# Side-chain changes in a nanobody designed against a YjzC family protein

The target is a bacterial YjzC family protein.

Target sequence: MATGVQEFKTGEKCETKGNYAFVRYVDNPQTPLPTINERNIPLDKGDTFPPIKSQNRAAWWRLT

Starting nanobody sequence, numbered sequentially along the chain: EVQVVESGGGLVQPGGSLRLSCAASGFSSTSRIRFMAWYRQAPGNQHERVAIINSDGDAMYRDSVKGRFTISRDNAKNTGYLQMNSLKSEDTAVYYCATILSSIEDEGLLFYYWGQGTQVTVSS

A model of the two together, with the target as the first chain:
Amino acid sequence: MATGVQEFKTGEKCETKGNYAFVRYVDNPQTPLPTINERNIPLDKGDTFPPIKSQNRAAWWRLT
Amino acid sequence: EVQVVESGGGLVQPGGSLRLSCAASGFSSTSRIRFMAWYRQAPGNQHERVAIINSDGDAMYRDSVKGRFTISRDNAKNTGYLQMNSLKSEDTAVYYCATILSSIEDEGLLFYYWGQGTQVTVSS
Repeated sequence: MATGVQEFKTGEKCETKGNYAFVRYVDNPQTPLPTINERNIPLDKGDTFPPIKSQNRAAWWRLT
Repeated sequence: EVQVVESGGGLVQPGGSLRLSCAASGFSSTSRIRFMAWYRQAPGNQHERVAIINSDGDAMYRDSVKGRFTISRDNAKNTGYLQMNSLKSEDTAVYYCATILSSIEDEGLLFYYWGQGTQVTVSS
């Protein structure tokens, strides 16, 4: 019954269609925050988890 | 009430081009259009996303259309476009525009609003 929240990294293939939230950058620093449009994104099965384009940085994502 | 209206579909020969348009209206002052996207469905197939663009202009494409399709939007008119070049028979489908909104109070909660679809047929 209990489930942990799985995170996915930029470059991984999305296997579950849904809305994904930015968790954190892969590298430090954790600033600046992504733009509002980059914090929550819809992904389809087969999409590649994107970087944060405004910063050209890799990120961790979670399904919401 | 939110309305989404597609146009620009039709019959075209392989190698041809079409431009689809998507006009969105009727959303509340506390909603923001975060994304506009194009989906397609051929008979007997599942619905698949073809392209998506956020309000900053950043786009993602399905691999099978990269280099042939270009999504764009005009934020002032709340209108999105899909330029489809080098069309193939495999692109034959009903194309649906999705306008994806959030409220300013909960930007993580996305709501999808769909048009009725526009038929694209690629046939010699």

All structures and binding outcomes described here are computed predictions rather than measurements.

## 1. N to L at position 54

Changing N to L at binder position 54 sharply reduces predicted target engagement relative to the starting design. N54, in CDR2, rests against target N37, whereas the variant cannot be placed reliably on the target. Leucine may suit this polar neighbor poorly. The starting design remains the current lead.

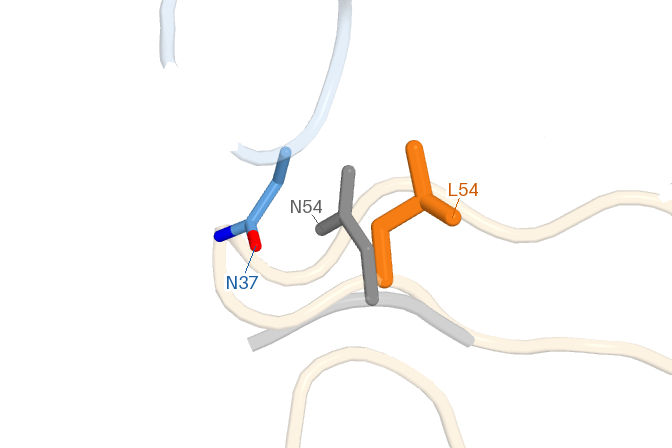
N to L at position 54, overlaid on the earlier pose, with the old side chain gray, the new one orange and target N37 blue. The close-ups each come from a single predicted structure, whose polar contacts are dashed; the discussion ignores those that don't recur across predictions.

## 2. I to D at position 52 and E to L at position 107

Together, these changes are predicted to be highly unfavorable for binding. I52 in CDR2 touches target P42, while E107 in CDR3 contacts target I36 and forms a salt bridge with R39. The variant has no dependable binding mode, and either change could be responsible.

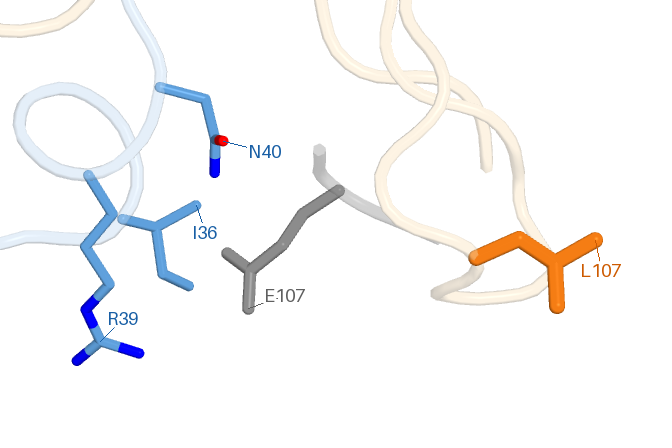
E to L at position 107, overlaid on the earlier pose beside target I36, R39 and N40.

## 3. S to H at position 55 and Y to F at position 112

This variant's modelled engagement fades markedly. Binder S55 (CDR2) and Y112 (CDR3) hydrogen-bond to target N37 and N19, respectively. The variant lacks both hydroxyls and its placement is uncertain, but the two effects cannot be separated.

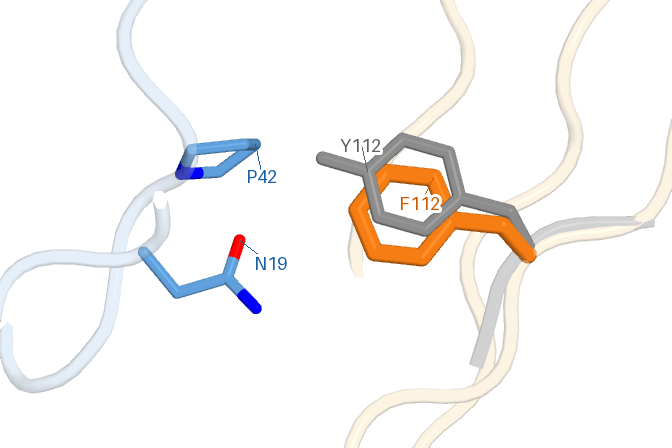
Y to F at position 112, overlaid on the earlier pose beside target N19 and P42.

## 4. F to R at position 35

Relative to the current lead, this change makes a far poorer predicted binder. F35, in CDR1, lies against target I41 and P42, and no reliable complex emerges with arginine. A flexible, charged side chain probably matches this nonpolar patch badly.

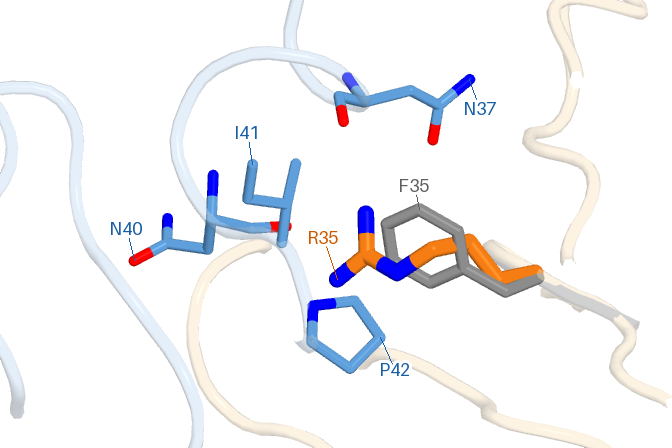
F to R at position 35, overlaid on the earlier pose beside target I41 and P42.

## 5. D to F at position 58

The modelled interface is much more stable after this CDR2 change. D58 touches target K53 but sits near the like charge of E38. F58 keeps the K53 contact and adds target P50, so the gain plausibly combines relief of repulsion with better nonpolar contact.

Elsewhere, binder R34 and N54 gain hydrogen bonds to target N37, while binder A59 loses its backbone bond to target K53. This variant becomes the current lead.

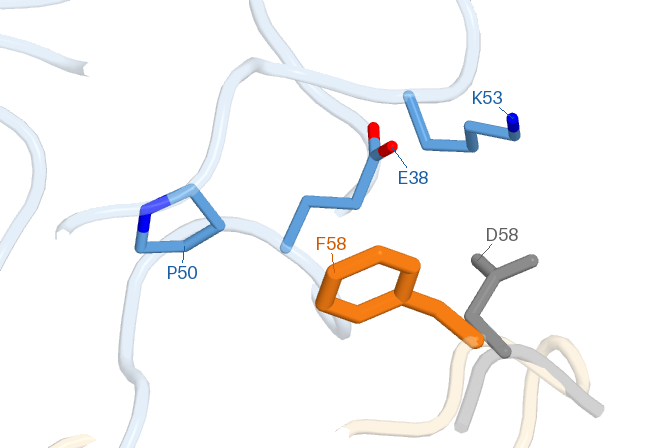
D to F at position 58, with target E38, P50 and K53.

## 6. N to H at position 54

Predicted engagement is greatly reduced by this change. Binder N54 now hydrogen-bonds to the backbone of target N37, and histidine leaves the complex poorly defined. Since leucine also fares badly, the site may need a side chain both compact and polar.

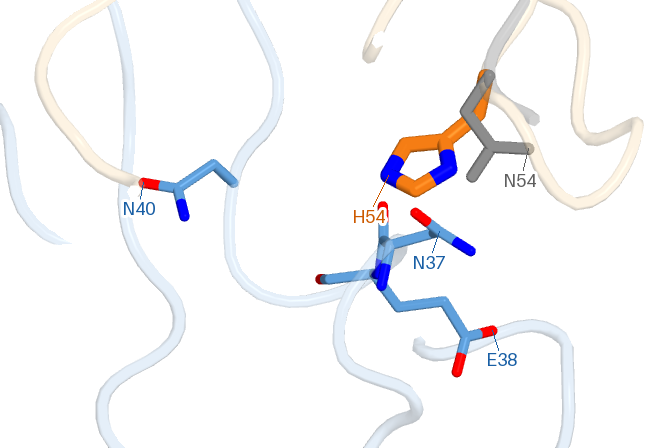
N to H at position 54, overlaid on the earlier pose beside target N37, E38 and N40.

## 7. S to Y at position 55 and E to Y at position 107

This pair is predicted to be favorable for binding. Y55 lies against target N37, replacing serine's hydrogen bond. Y107 keeps the contact with target I36, gives up a backbone bond to N40, and both touches and hydrogen-bonds to R39. Tyrosine's broad ring and polar tip may suit these surfaces, although neither change is tested alone. Both are carried into the current lead.

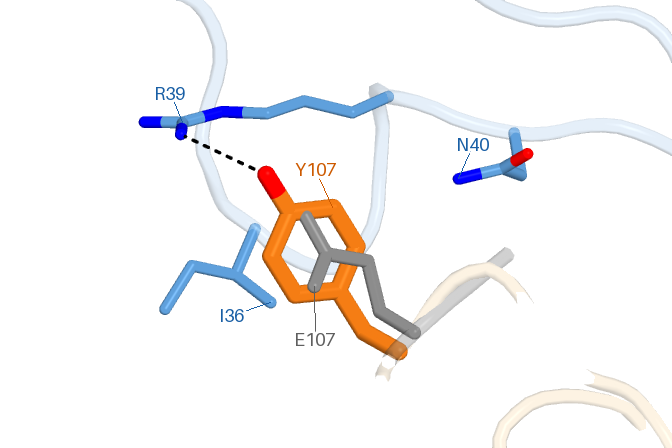
E to Y at position 107, with target I36, R39 and N40.

## 8. Y to W at position 107

This variant's engagement is expected to weaken. W107 still touches target I36 and hydrogen-bonds to its backbone, but loses tyrosine's interactions with target R39. Bonds from binder R34 to target N37 and binder G108 to target N19 also disappear. These losses apparently outweigh the new bond, and Y107 is retained.

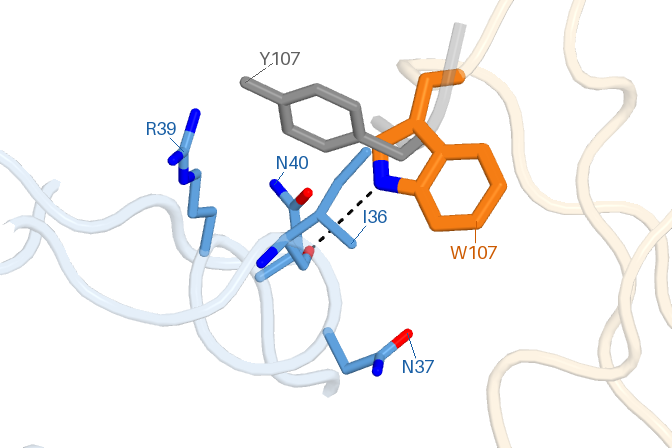
Y to W at position 107, with target I36, N37, R39 and N40.

## 9. M to Q at position 60

Compared with the current lead, this CDR2 change yields a much weaker predicted binder. M60 nestles among target I41, L43, D47 and P50, whereas Q60 hydrogen-bonds to the backbone of target T48. The binder shifts, losing the packing of F58 with target P50 and of Y107 with target R39. A polar amide seems a poor substitute in this largely hydrophobic site.

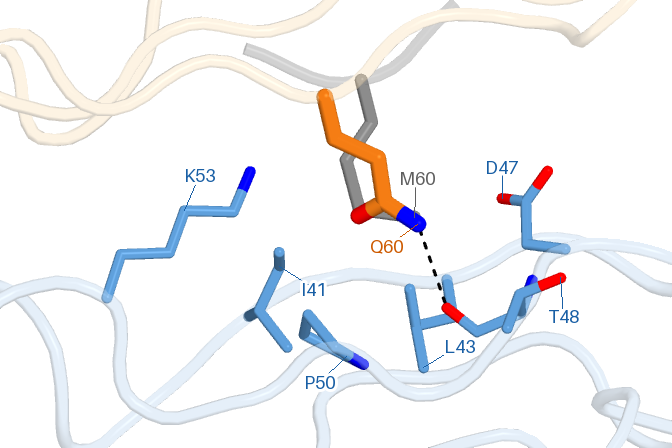
M to Q at position 60, with target I41, L43, D47, T48 and P50.

## 10. F to L at position 35

The predicted interface is far less stable after this change. Phenylalanine covers target I41 and P42, but the leucine variant finds no convincing placement. Hydrophobicity alone therefore appears insufficient.

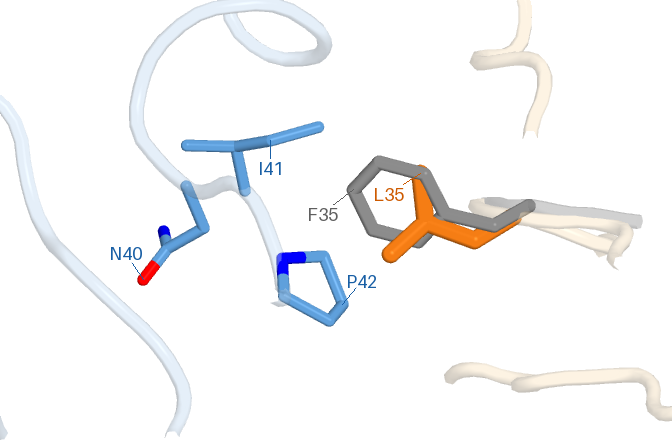
F to L at position 35, overlaid on the earlier pose beside target N40, I41 and P42.

## 11. F to Y at position 35

Computed engagement falls steeply with this change. Tyrosine preserves the ring that meets target I41 and P42, yet the binding mode becomes uncertain. The site may lack room or a bonding partner for the added hydroxyl.

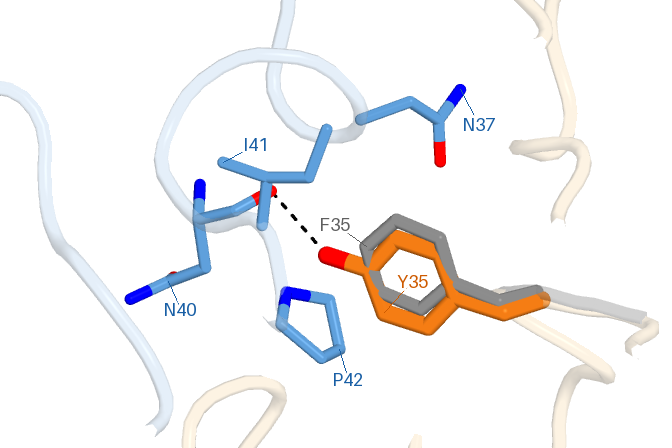
F to Y at position 35, with target N37, N40, I41 and P42.

## 12. F to M at position 35

This change is predicted to be strongly unfavorable for binding. Although nonpolar and adaptable, methionine gives no reliable complex. Taken with arginine, leucine and tyrosine, it suggests that target I41 and P42 prefer a flat, unsubstituted ring.

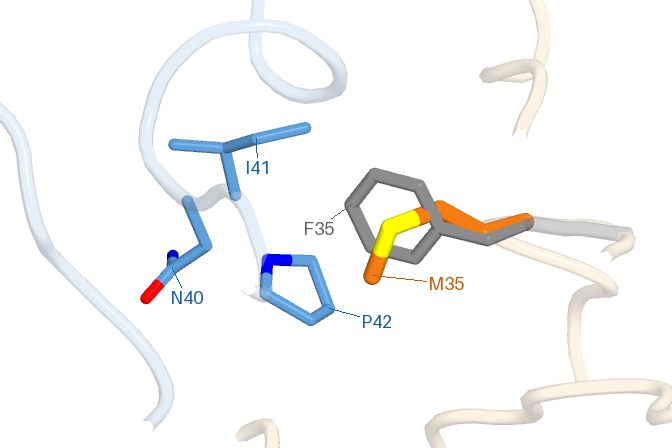
F to M at position 35, overlaid on the earlier pose beside target N40, I41 and P42.

## 13. R to A at position 34 and F to N at position 58

This variant's predicted engagement drops sharply. In the current lead, R34 (CDR1) hydrogen-bonds to target N37, and F58 lies against target P50 and K53. With both side chains replaced, the binder cannot be confidently positioned, and the cost of each is unknown.

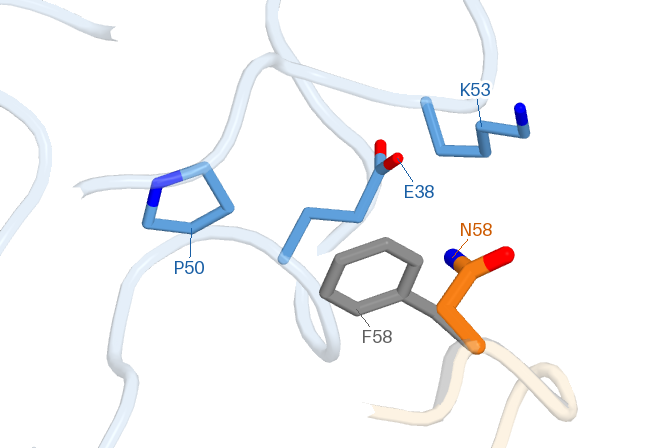
F to N at position 58, overlaid on the earlier pose beside target E38, P50 and K53.

## 14. G to E at position 108

Relative to the current lead, this CDR3 change makes a roughly equivalent predicted binder. E108 keeps glycine's backbone hydrogen bond to target N19 and adds a salt bridge with target R62. Binder R34 switches its hydrogen bond from target N37 to the I36 backbone. The cost of desolvating the charges may offset the new bridge. The change is not carried forward.

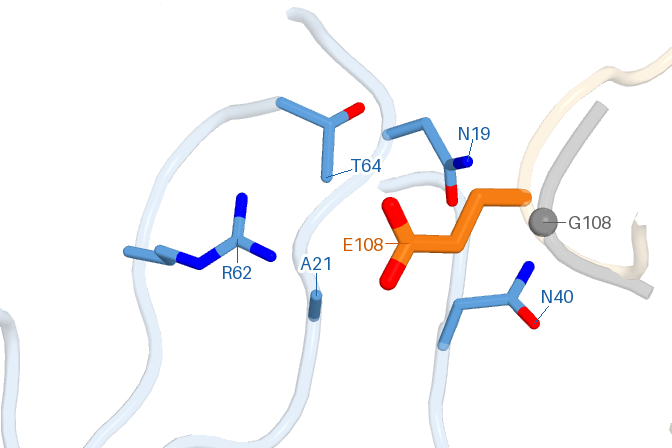
G to E at position 108, with target N19, N40 and R62.

## 15. R to K at position 34 and F to N at position 58

The modelled interface is much less stable after these changes. Lysine preserves the charge of R34, which bonds to target N37, but the complex is again poorly defined. The shared loss of the F58 ring could explain both this result and variant 13, although position 34 may also contribute.

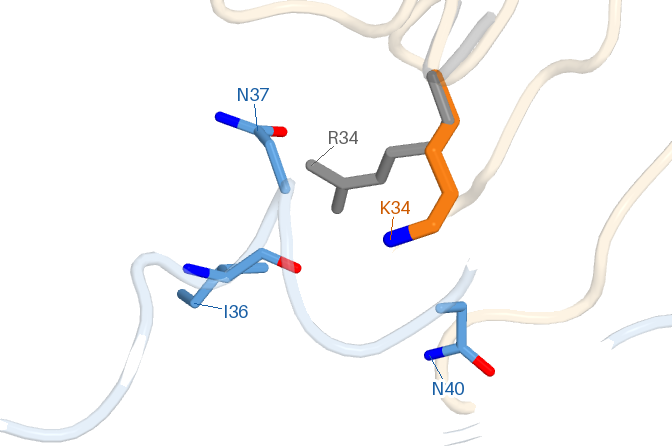
R to K at position 34, overlaid on the earlier pose beside target I36, N37 and N40.

## 16. D to N at position 56 and F to W at position 58

These CDR2 changes greatly reduce predicted engagement. N56 removes a like charge near target E38 and still hydrogen-bonds to N37, but loses aspartate's bond to T35 and its packing with N37. W58 touches target P50 and K53, as F58 does. Either the lost contacts or the bulkier ring may account for the decline.

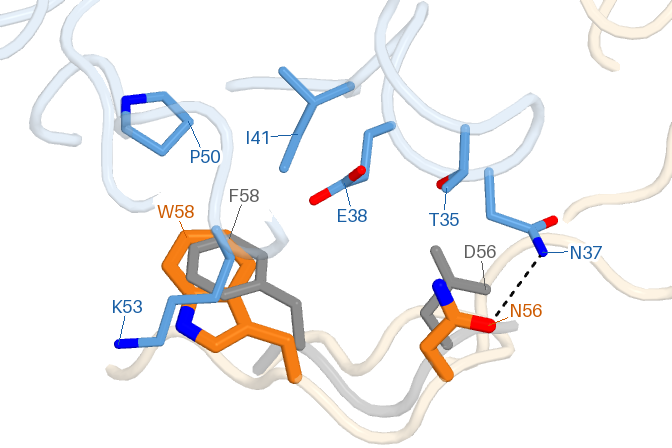
D to N at position 56 and F to W at position 58, with target T35, N37, E38, P50 and K53.

## 17. Y to N at position 55

This change is computed to be very unfavorable for binding. N55 still touches target N37, but the binder shifts and its Y107 no longer rests against target R39. The tyrosine ring at position 55 may help hold the current lead's orientation.

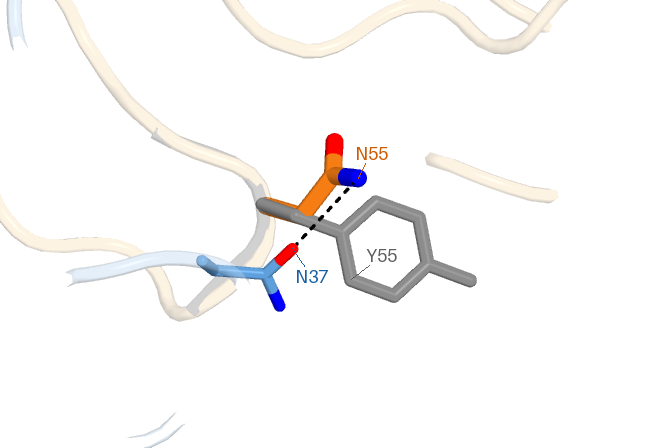
Y to N at position 55, with target N37.

## 18. I to Y at position 52

This variant's engagement is expected to diminish greatly. I52 sits against target P42, whereas Y52 only grazes I41, P42 and L43. Binder F58, M60 and Y107 lose their packing with target P50, I41 and R39, respectively. Although F58 and A59 gain other contacts, the larger ring appears to disturb the surrounding fit.

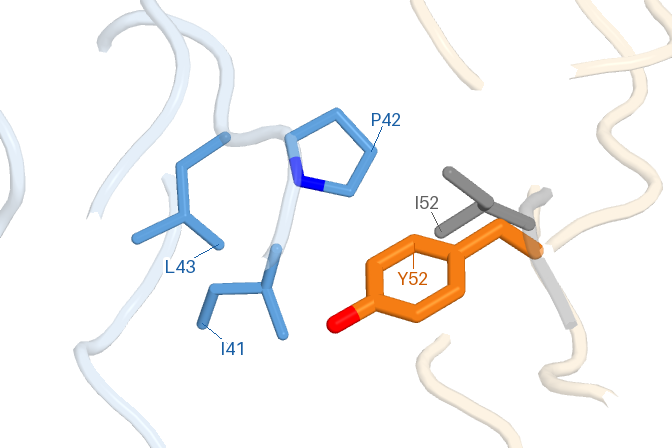
I to Y at position 52, with target I41, P42 and L43.

## Final design and target preferences

The best design is variant 7, which is predicted to bind far better than the starting nanobody. It carries D to F at position 58, S to Y at position 55 and E to Y at position 107.

Final sequence: EVQVVESGGGLVQPGGSLRLSCAASGFSSTSRIRFMAWYRQAPGNQHERVAIINYDGFAMYRDSVKGRFTISRDNAKNTGYLQMNSLKSEDTAVYYCATILSSIEDYGLLFYYWGQGTQVTVSS

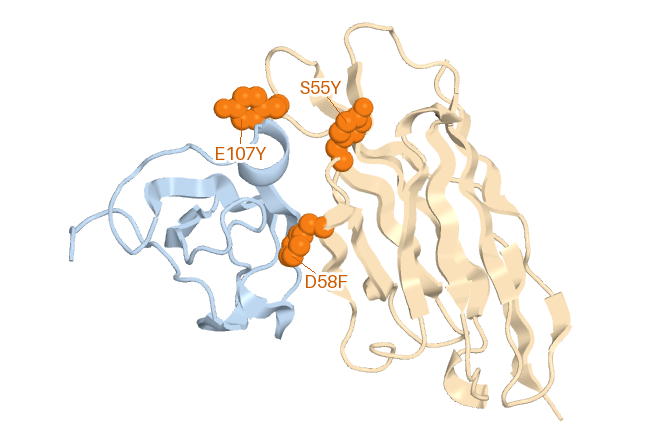
The final complex, with the target pale blue, the binder pale orange and the side chains that differ from the start as orange spheres.

The predictions favor a closely fitted nonpolar core, with binder F35, I52, F58 and M60 covering target I41, P42, L43 and P50. Shape appears to matter alongside hydrophobicity, since even conservative replacements of F35 fare badly.

Beside this core, they favor hydrogen-bonding side chains around target N37, supplied by binder R34, N54 and D56, although only N54 is tested alone. Tyrosine is preferred at binder positions 55 and 107, the former against target N37 and the latter spanning target I36 and R39.

The predictions argue against an acidic residue at binder position 58, a polar amide at 60, and larger rings at 52, 54 or 107. An added hydrogen bond or salt bridge does not by itself improve predicted binding, particularly when existing packing is lost.